The target is a DUF2087 domain-containing protein from Gemella.

Target sequence: MEEIKVKYFKEGKLMTIPKKEKNKISVLQLVLQMLKEKSLEFTEKELNEAIKEIYPDYSLIRRYLVDYKFLERDNYGKMYKIVGEKDE

Starting binder: QSMEELIKMVIRHQIEIIVAKKALKKKGLSKKIRKKLESKLSDYEHDLEQVKQELEGNEDFIKFVKSQ

The predicted pose of the binder on its target:
Amino acid sequence: MEEIKVKYFKEGKLMTIPKKEKNKISVLQLVLQMLKEKSLEFTEKELNEAIKEIYPDYSLIRRYLVDYKFLERDNYGKMYKIVGEKDE
Amino acid sequence: QSMEELIKMVIRHQIEIIVAKKALKKKGLSKKIRKKLESKLSDYEHDLEQVKQELEGNEDFIKFVKSQ
Repeated sequence: MEEIKVKYFKEGKLMTIPKKEKNKISVLQLVLQMLKEKSLEFTEKELNEAIKEIYPDYSLIRRYLVDYKFLERDNYGKMYKIVGEKDE
Repeated sequence: QSMEELIKMVIRHQIEIIVAKKALKKKGLSKKIRKKLESKLSDYEHDLEQVKQELEGNEDFIKFVKSQ
């Protein structure tokens, strides 16, 4: 994880999305951890703004996080929640 | 977000929409697959509109348009 952070992040910003699946998952997990520091739930606007602080193409990152099941979106697309955190 | 990054995002979304619309025109799509493609298309169109608005508000883009 530290090697992934050194290779792909600079000053808290993601510089590139890895092509290899294993590295991409590791990067997305680091992004998810940074989001967890802010909240376990986001509106779409809050999520986009939080991702913009990390990577400029926020819609791409948001879609990856949902596709890889790190986030789930409600049926109306209004709220995003971190998957696997049972809240309590 | 630079003007260049926003333009790349617009182009990517436009391509995604074209591909999704082509896929929706194929014969023999199951109802499940059609529903997923329609949902993806709706998401792409929603995000495209937001990115276009961000580009239209971008300082460098405004200067570029005024120089035409």

None of these binders was made or assayed; all structures and binding effects are predictions.

What happens if the binder's second helix takes the edit Glu54Asn?

Result: The design is expected to be a far weaker binder, so the starting sequence remains the baseline. Glu54 forms a salt bridge with target Lys52, and both hydrogen-bonds to and rests against target Tyr58. The variant cannot be placed reliably, but the shorter, neutral asparagine probably lacks the necessary reach and charge.

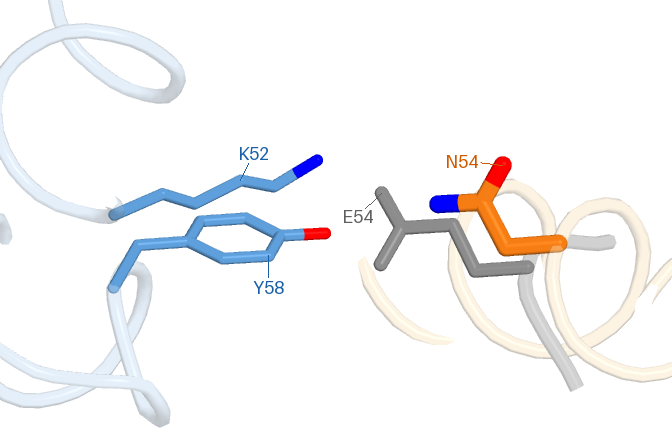
Glu54Asn, overlaid on the baseline pose near target Lys52 and Tyr58, with the old side chain gray, the new one orange and target residues blue. These views use one predicted model apiece and draw its polar contacts as dashes; a bond that most other predictions lack is treated as absent in the text.

How does Asp47Gln/Gln50Asn fare on the same helix?

Result: This step is computed to be unfavorable and is dropped. Binder Asp47 pairs with target Arg62 and Arg63, whereas Gln50 only grazes target Asn48 and Tyr58. Losing the acid seems the likelier cause, though the edits are not separated and the new contacts are uncertain.

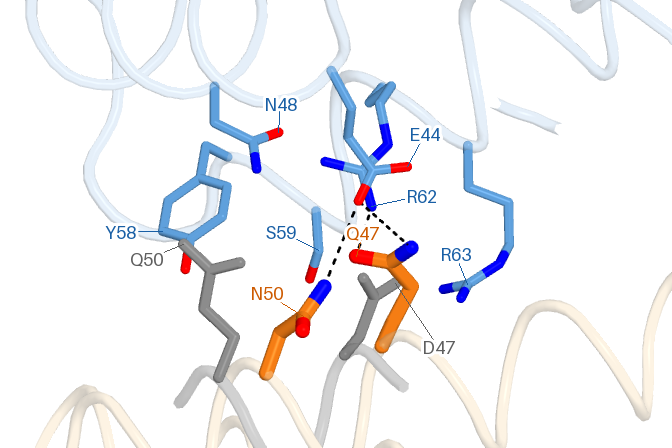
Asp47Gln/Gln50Asn near target Asn48, Tyr58, Arg62 and Arg63.

What about two tryptophans, Tyr44Trp/Glu54Trp?

Result: By the model, binding is far less likely, and the baseline stands. Binder Tyr44 normally lies against target Arg63. No dependable complex emerges, but removing Glu54's link to target Lys52 could suffice to explain the loss, so we learn little about position 44.

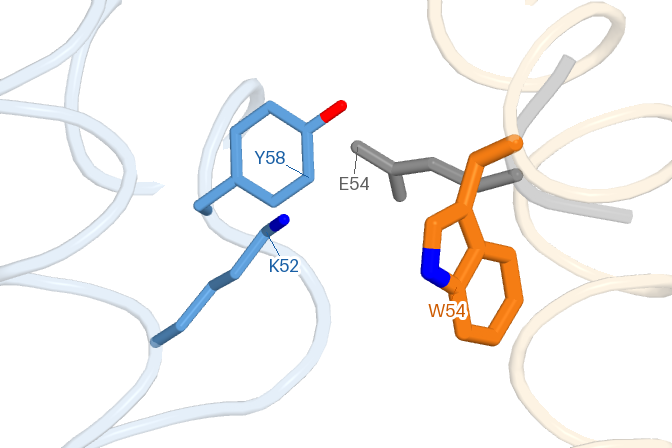
Glu54Trp, overlaid on the baseline pose beside target Lys52 and Tyr58.

And if position 44 changes alone, as Tyr44Arg?

Result: Predicted binding is about the same, so tyrosine stays. The arginine still leans on target Arg63 despite their shared charge, and binder Gln50 gains a hydrogen bond to target Glu44. An aromatic ring appears optional here.

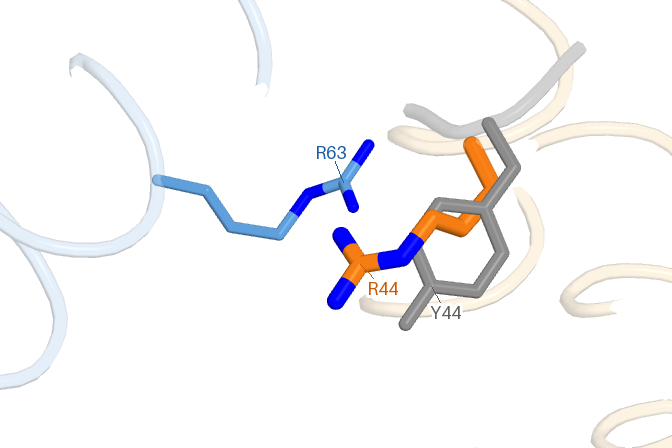
Tyr44Arg beside target Arg63.

What does Glu16Trp/Asp43Gln do, with an edit on each of two helices?

Result: It is computed to be strongly unfavorable and is discarded. Binder Glu16 pairs with target Arg63, and Asp43 with target Arg73. The variant's position is unresolved, but neither replacement can form a salt bridge, which suggests these arginines need acidic partners.

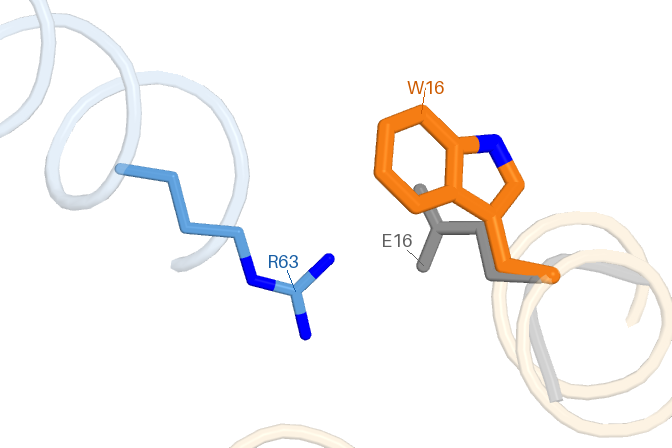
Glu16Trp, overlaid on the baseline pose beside target Arg63.

How does the binder respond to Glu5Asp/Asp43Glu?

Result: We get a design expected to bind more strongly, and it becomes the baseline. Asp5 rests on target Pro56 as Glu5 did. Glu43 keeps the salt bridge to target Arg73, adds one to Arg62 and lies against Arg63, while binder Gln1 gains a hydrogen bond to target Lys52. Glutamate's longer reach is a plausible explanation, although neither edit is tested alone.

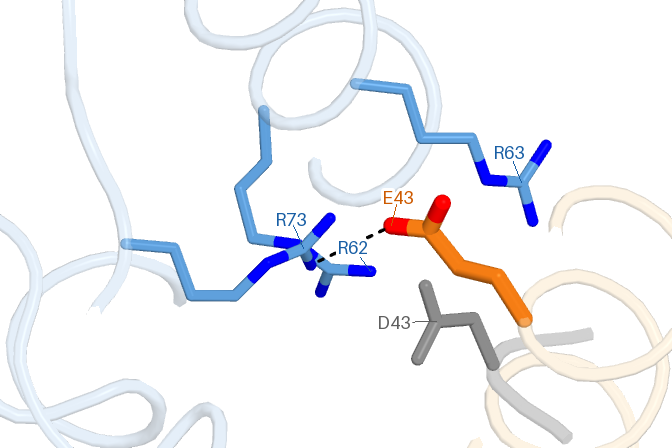
Asp43Glu among target Arg62, Arg63 and Arg73.

What follows from Gln1Tyr/His46Tyr?

Result: The model makes binding far less likely, and neither edit is kept. Gln1, at the binder's tip, hydrogen-bonds to target Lys52 and the backbone of Pro56; His46 hydrogen-bonds to target Glu44. Bulky tyrosines may fail to reproduce those bonds, but there is no trustworthy structure to check.

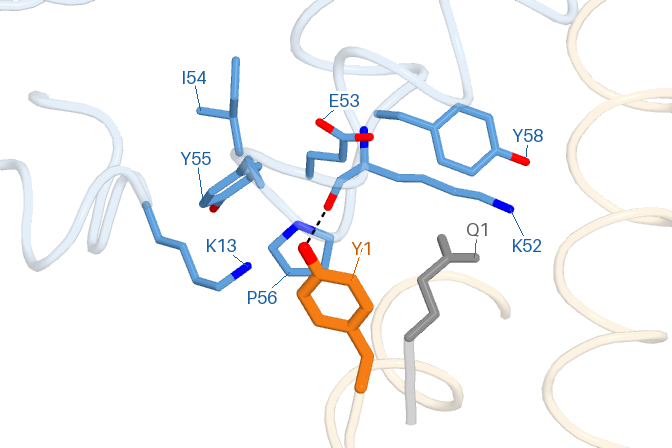
Gln1Tyr near target Lys52, Pro56, Tyr58 and their neighbors.

Where does Tyr44Gln/Val51Trp take us?

Result: To a far weaker predicted binder, which is set aside. In the baseline, Tyr44 lies against target Arg63 and Val51 just brushes target Tyr58. The new arrangement is uncertain. Since position 44 tolerates arginine, crowding by Trp51 is a reasonable suspect, though Gln44 may contribute.

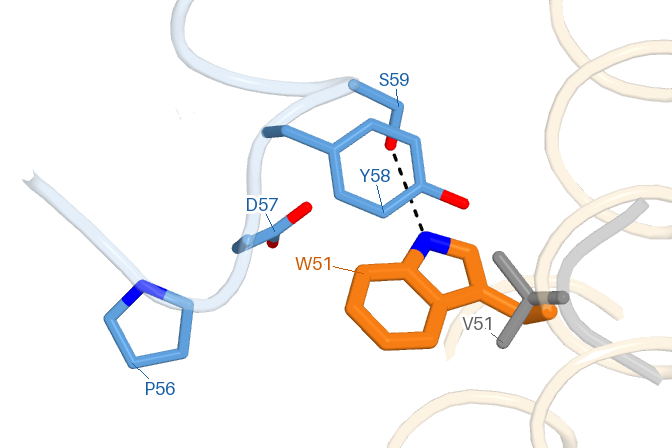
Val51Trp near target Pro56, Asp57, Tyr58 and Ser59.

What would you expect of Met9Tyr, on the binder's first helix?

Result: The edit is computed to be very unfavorable, so methionine stays. Met9 nestles against target Asp57 and Tyr58. The variant finds no reliable placement, perhaps because a rigid ring cannot fit where a flexible chain does.

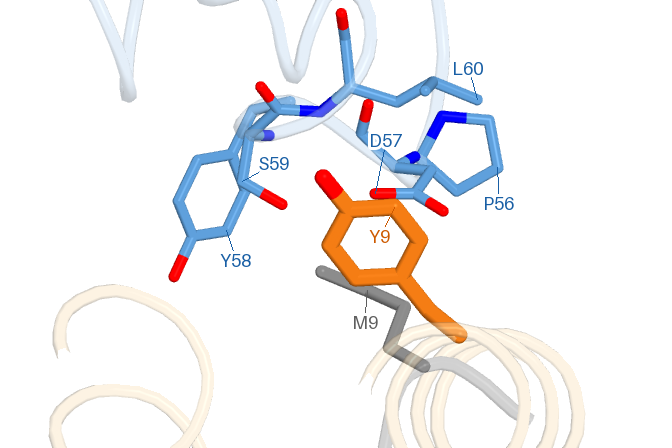
Met9Tyr, overlaid on the baseline pose near target Pro56 through Leu60.

What does Val51Ala do?

Result: The design is more likely to bind, by the model, and becomes the baseline. Alanine gives up valine's faint touch on target Tyr58. Binder Gln1 also loses its hydrogen bond to target Lys52, and Glu43 no longer rests on target Arg63. These contacts do not explain the gain, though a preference for small residues would fit both variants at 51.

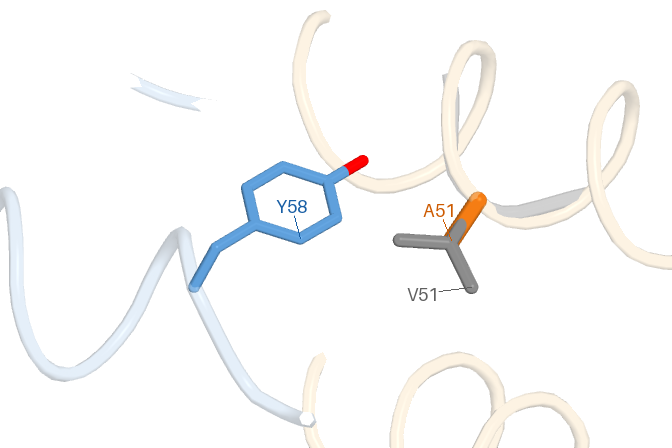
Val51Ala beside target Tyr58.

How about two aspartates, Glu16Asp/Lys40Asp?

Result: The step is computed to be favorable, and both edits carry forward. Asp16 preserves the salt bridge to target Arg63. Lys40 only skimmed target Asp67, Asp40 has no consistent partner, and binder Gln50 stops resting on target Tyr58. The contacts show no clear cause; a more negative surface may simply suit the target's arginines.

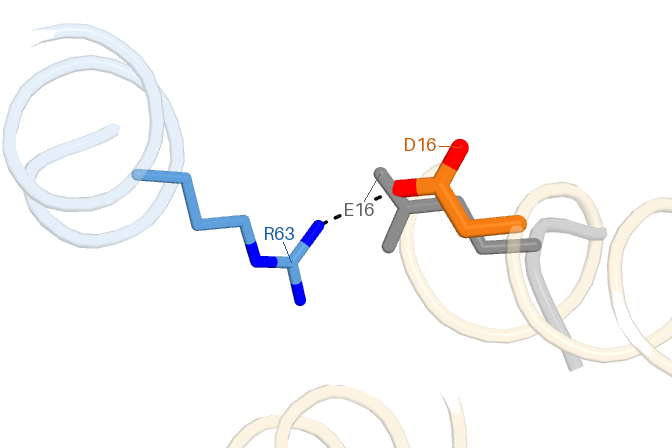
Glu16Asp beside target Arg63.

What happens with His13Leu on the first helix?

Result: A stronger binder is expected, giving a new baseline. His13 hydrogen-bonded to target Ser59 and Arg63, while leucine merely grazes Ser59. Target Arg63 changes partners, leaving binder Asp16 and Asp47 for Asp40 and Glu43, and comes near the positive binder Lys36. The benefit may come from this rearrangement more than from leucine's own contact.

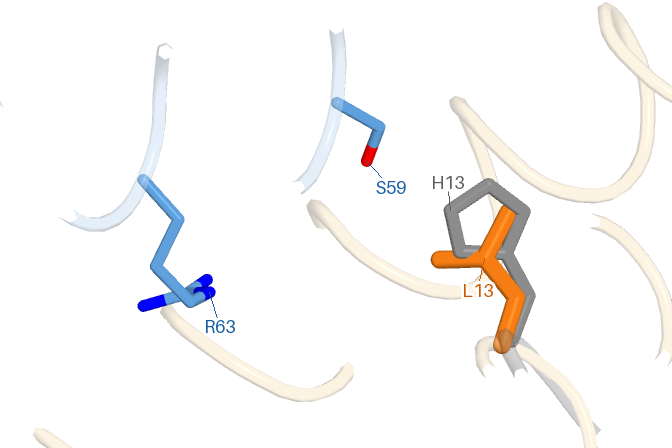
His13Leu near target Ser59 and Arg63.

What is the effect of Glu43Asn?

Result: It is computed to be roughly neutral, and glutamate stays. Salt bridges to target Arg62, Arg63 and Arg73 give way to a hydrogen bond with Arg73. Target Arg63 returns from binder Asp40 to Asp16 and escapes Lys36, which may compensate.

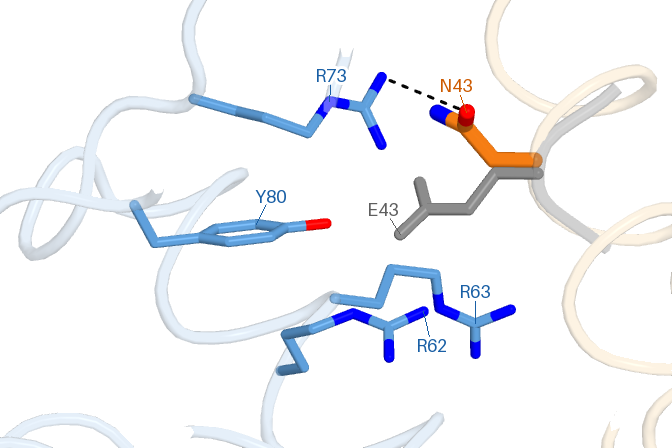
Glu43Asn among target Arg62, Arg63, Arg73 and Tyr80.

How does Lys36Glu/Tyr44Phe compare?

Result: The model finds binding about equally likely, so the baseline holds. Binder position 36 loses both a salt bridge to target Asp67 and a repulsion from target Arg63, changes that may cancel. Phe44 settles against Arg63, which Tyr44 now only brushes, and binder Asp40 no longer sits close to target Asp67.

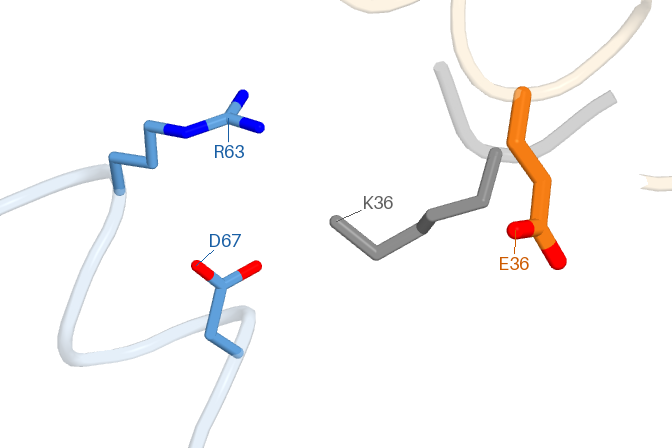
Lys36Glu near target Arg63 and Asp67.

And what of Lys36Gln/Glu43Arg?

Result: This pair is expected to bind far more weakly and is not kept. It removes Lys36's salt bridge to target Asp67 and puts a positive charge where Glu43 meets target Arg62, Arg63 and Arg73. The complex is unresolved, but because both positions tolerate other edits, repulsion of Arg43 is the likeliest reading.

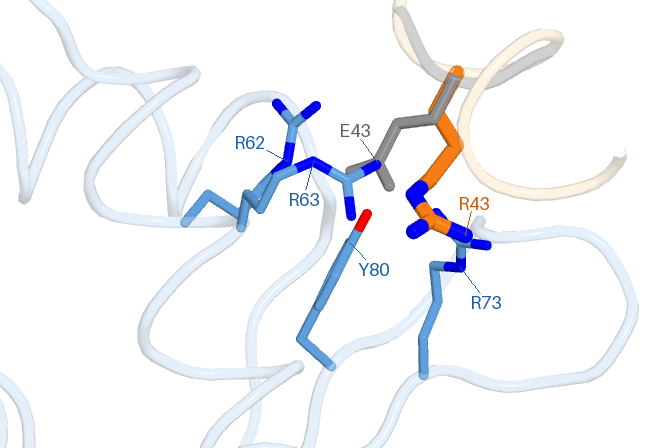
Glu43Arg, overlaid on the baseline pose among target Arg62, Arg63, Arg73 and Tyr80.

What comes of Asp40Glu/Gln50Trp?

Result: The step is computed to be unfavorable, leaving the baseline unchanged. Glu40 loses the salt bridge to target Arg63 yet stays near the negative target Asp67. Trp50 scarcely reaches target Tyr58, to which Gln50 hydrogen-bonds. Either loss could outweigh the relief of binder Lys36 parting from target Arg63.

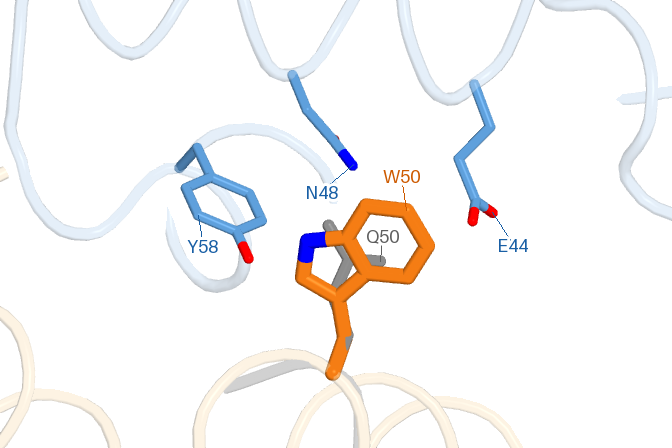
Gln50Trp near target Glu44, Asn48 and Tyr58.

The best design carries Glu5Asp/His13Leu/Glu16Asp/Lys40Asp/Asp43Glu/Val51Ala. Its interface is modelled with confidence, and it is expected to be a far stronger binder than the start.

Final binder: QSMEDLIKMVIRLQIDIIVAKKALKKKGLSKKIRKKLESDLSEYEHDLEQAKQELEGNEDFIKFVKSQ

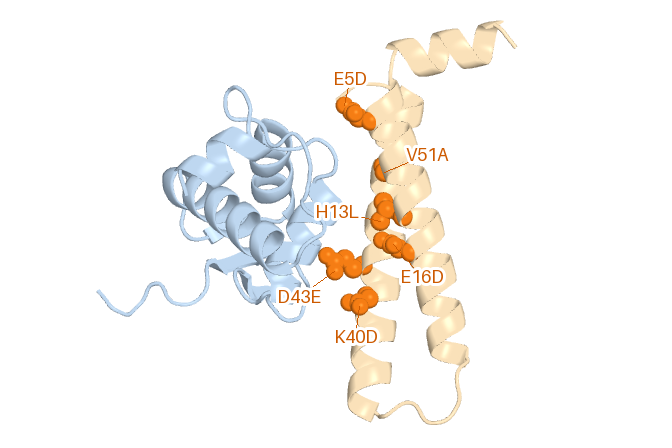
The final complex, with the target pale blue, the binder pale orange and side chains that differ from the start as orange spheres.

So what does this target want? The predictions favor acids facing its Arg62, Arg63 and Arg73, supplied by binder Asp40, Glu43 and Asp47, although asparagine is tolerated at 43. They also favor binder Glu54 reaching target Lys52 and Tyr58, and flexible Met9 against target Asp57 and Tyr58. Around these, binder Gln1 and Asp5 rest on target Pro56, Arg12 pairs with target Asp57, and His46 and Gln50 hydrogen-bond to target Glu44 and Tyr58, respectively.

Binder Ala51 and Leu13 are favored despite making little contact, and positions 36 and 44 allow some variety. The predictions argue against losing Glu54 or putting tyrosine at 9. Less certainly, since the evidence comes from paired edits, they discourage a positive charge at 43, removing several acids together, and large aromatics at 1, 16, 46, 50 or 51.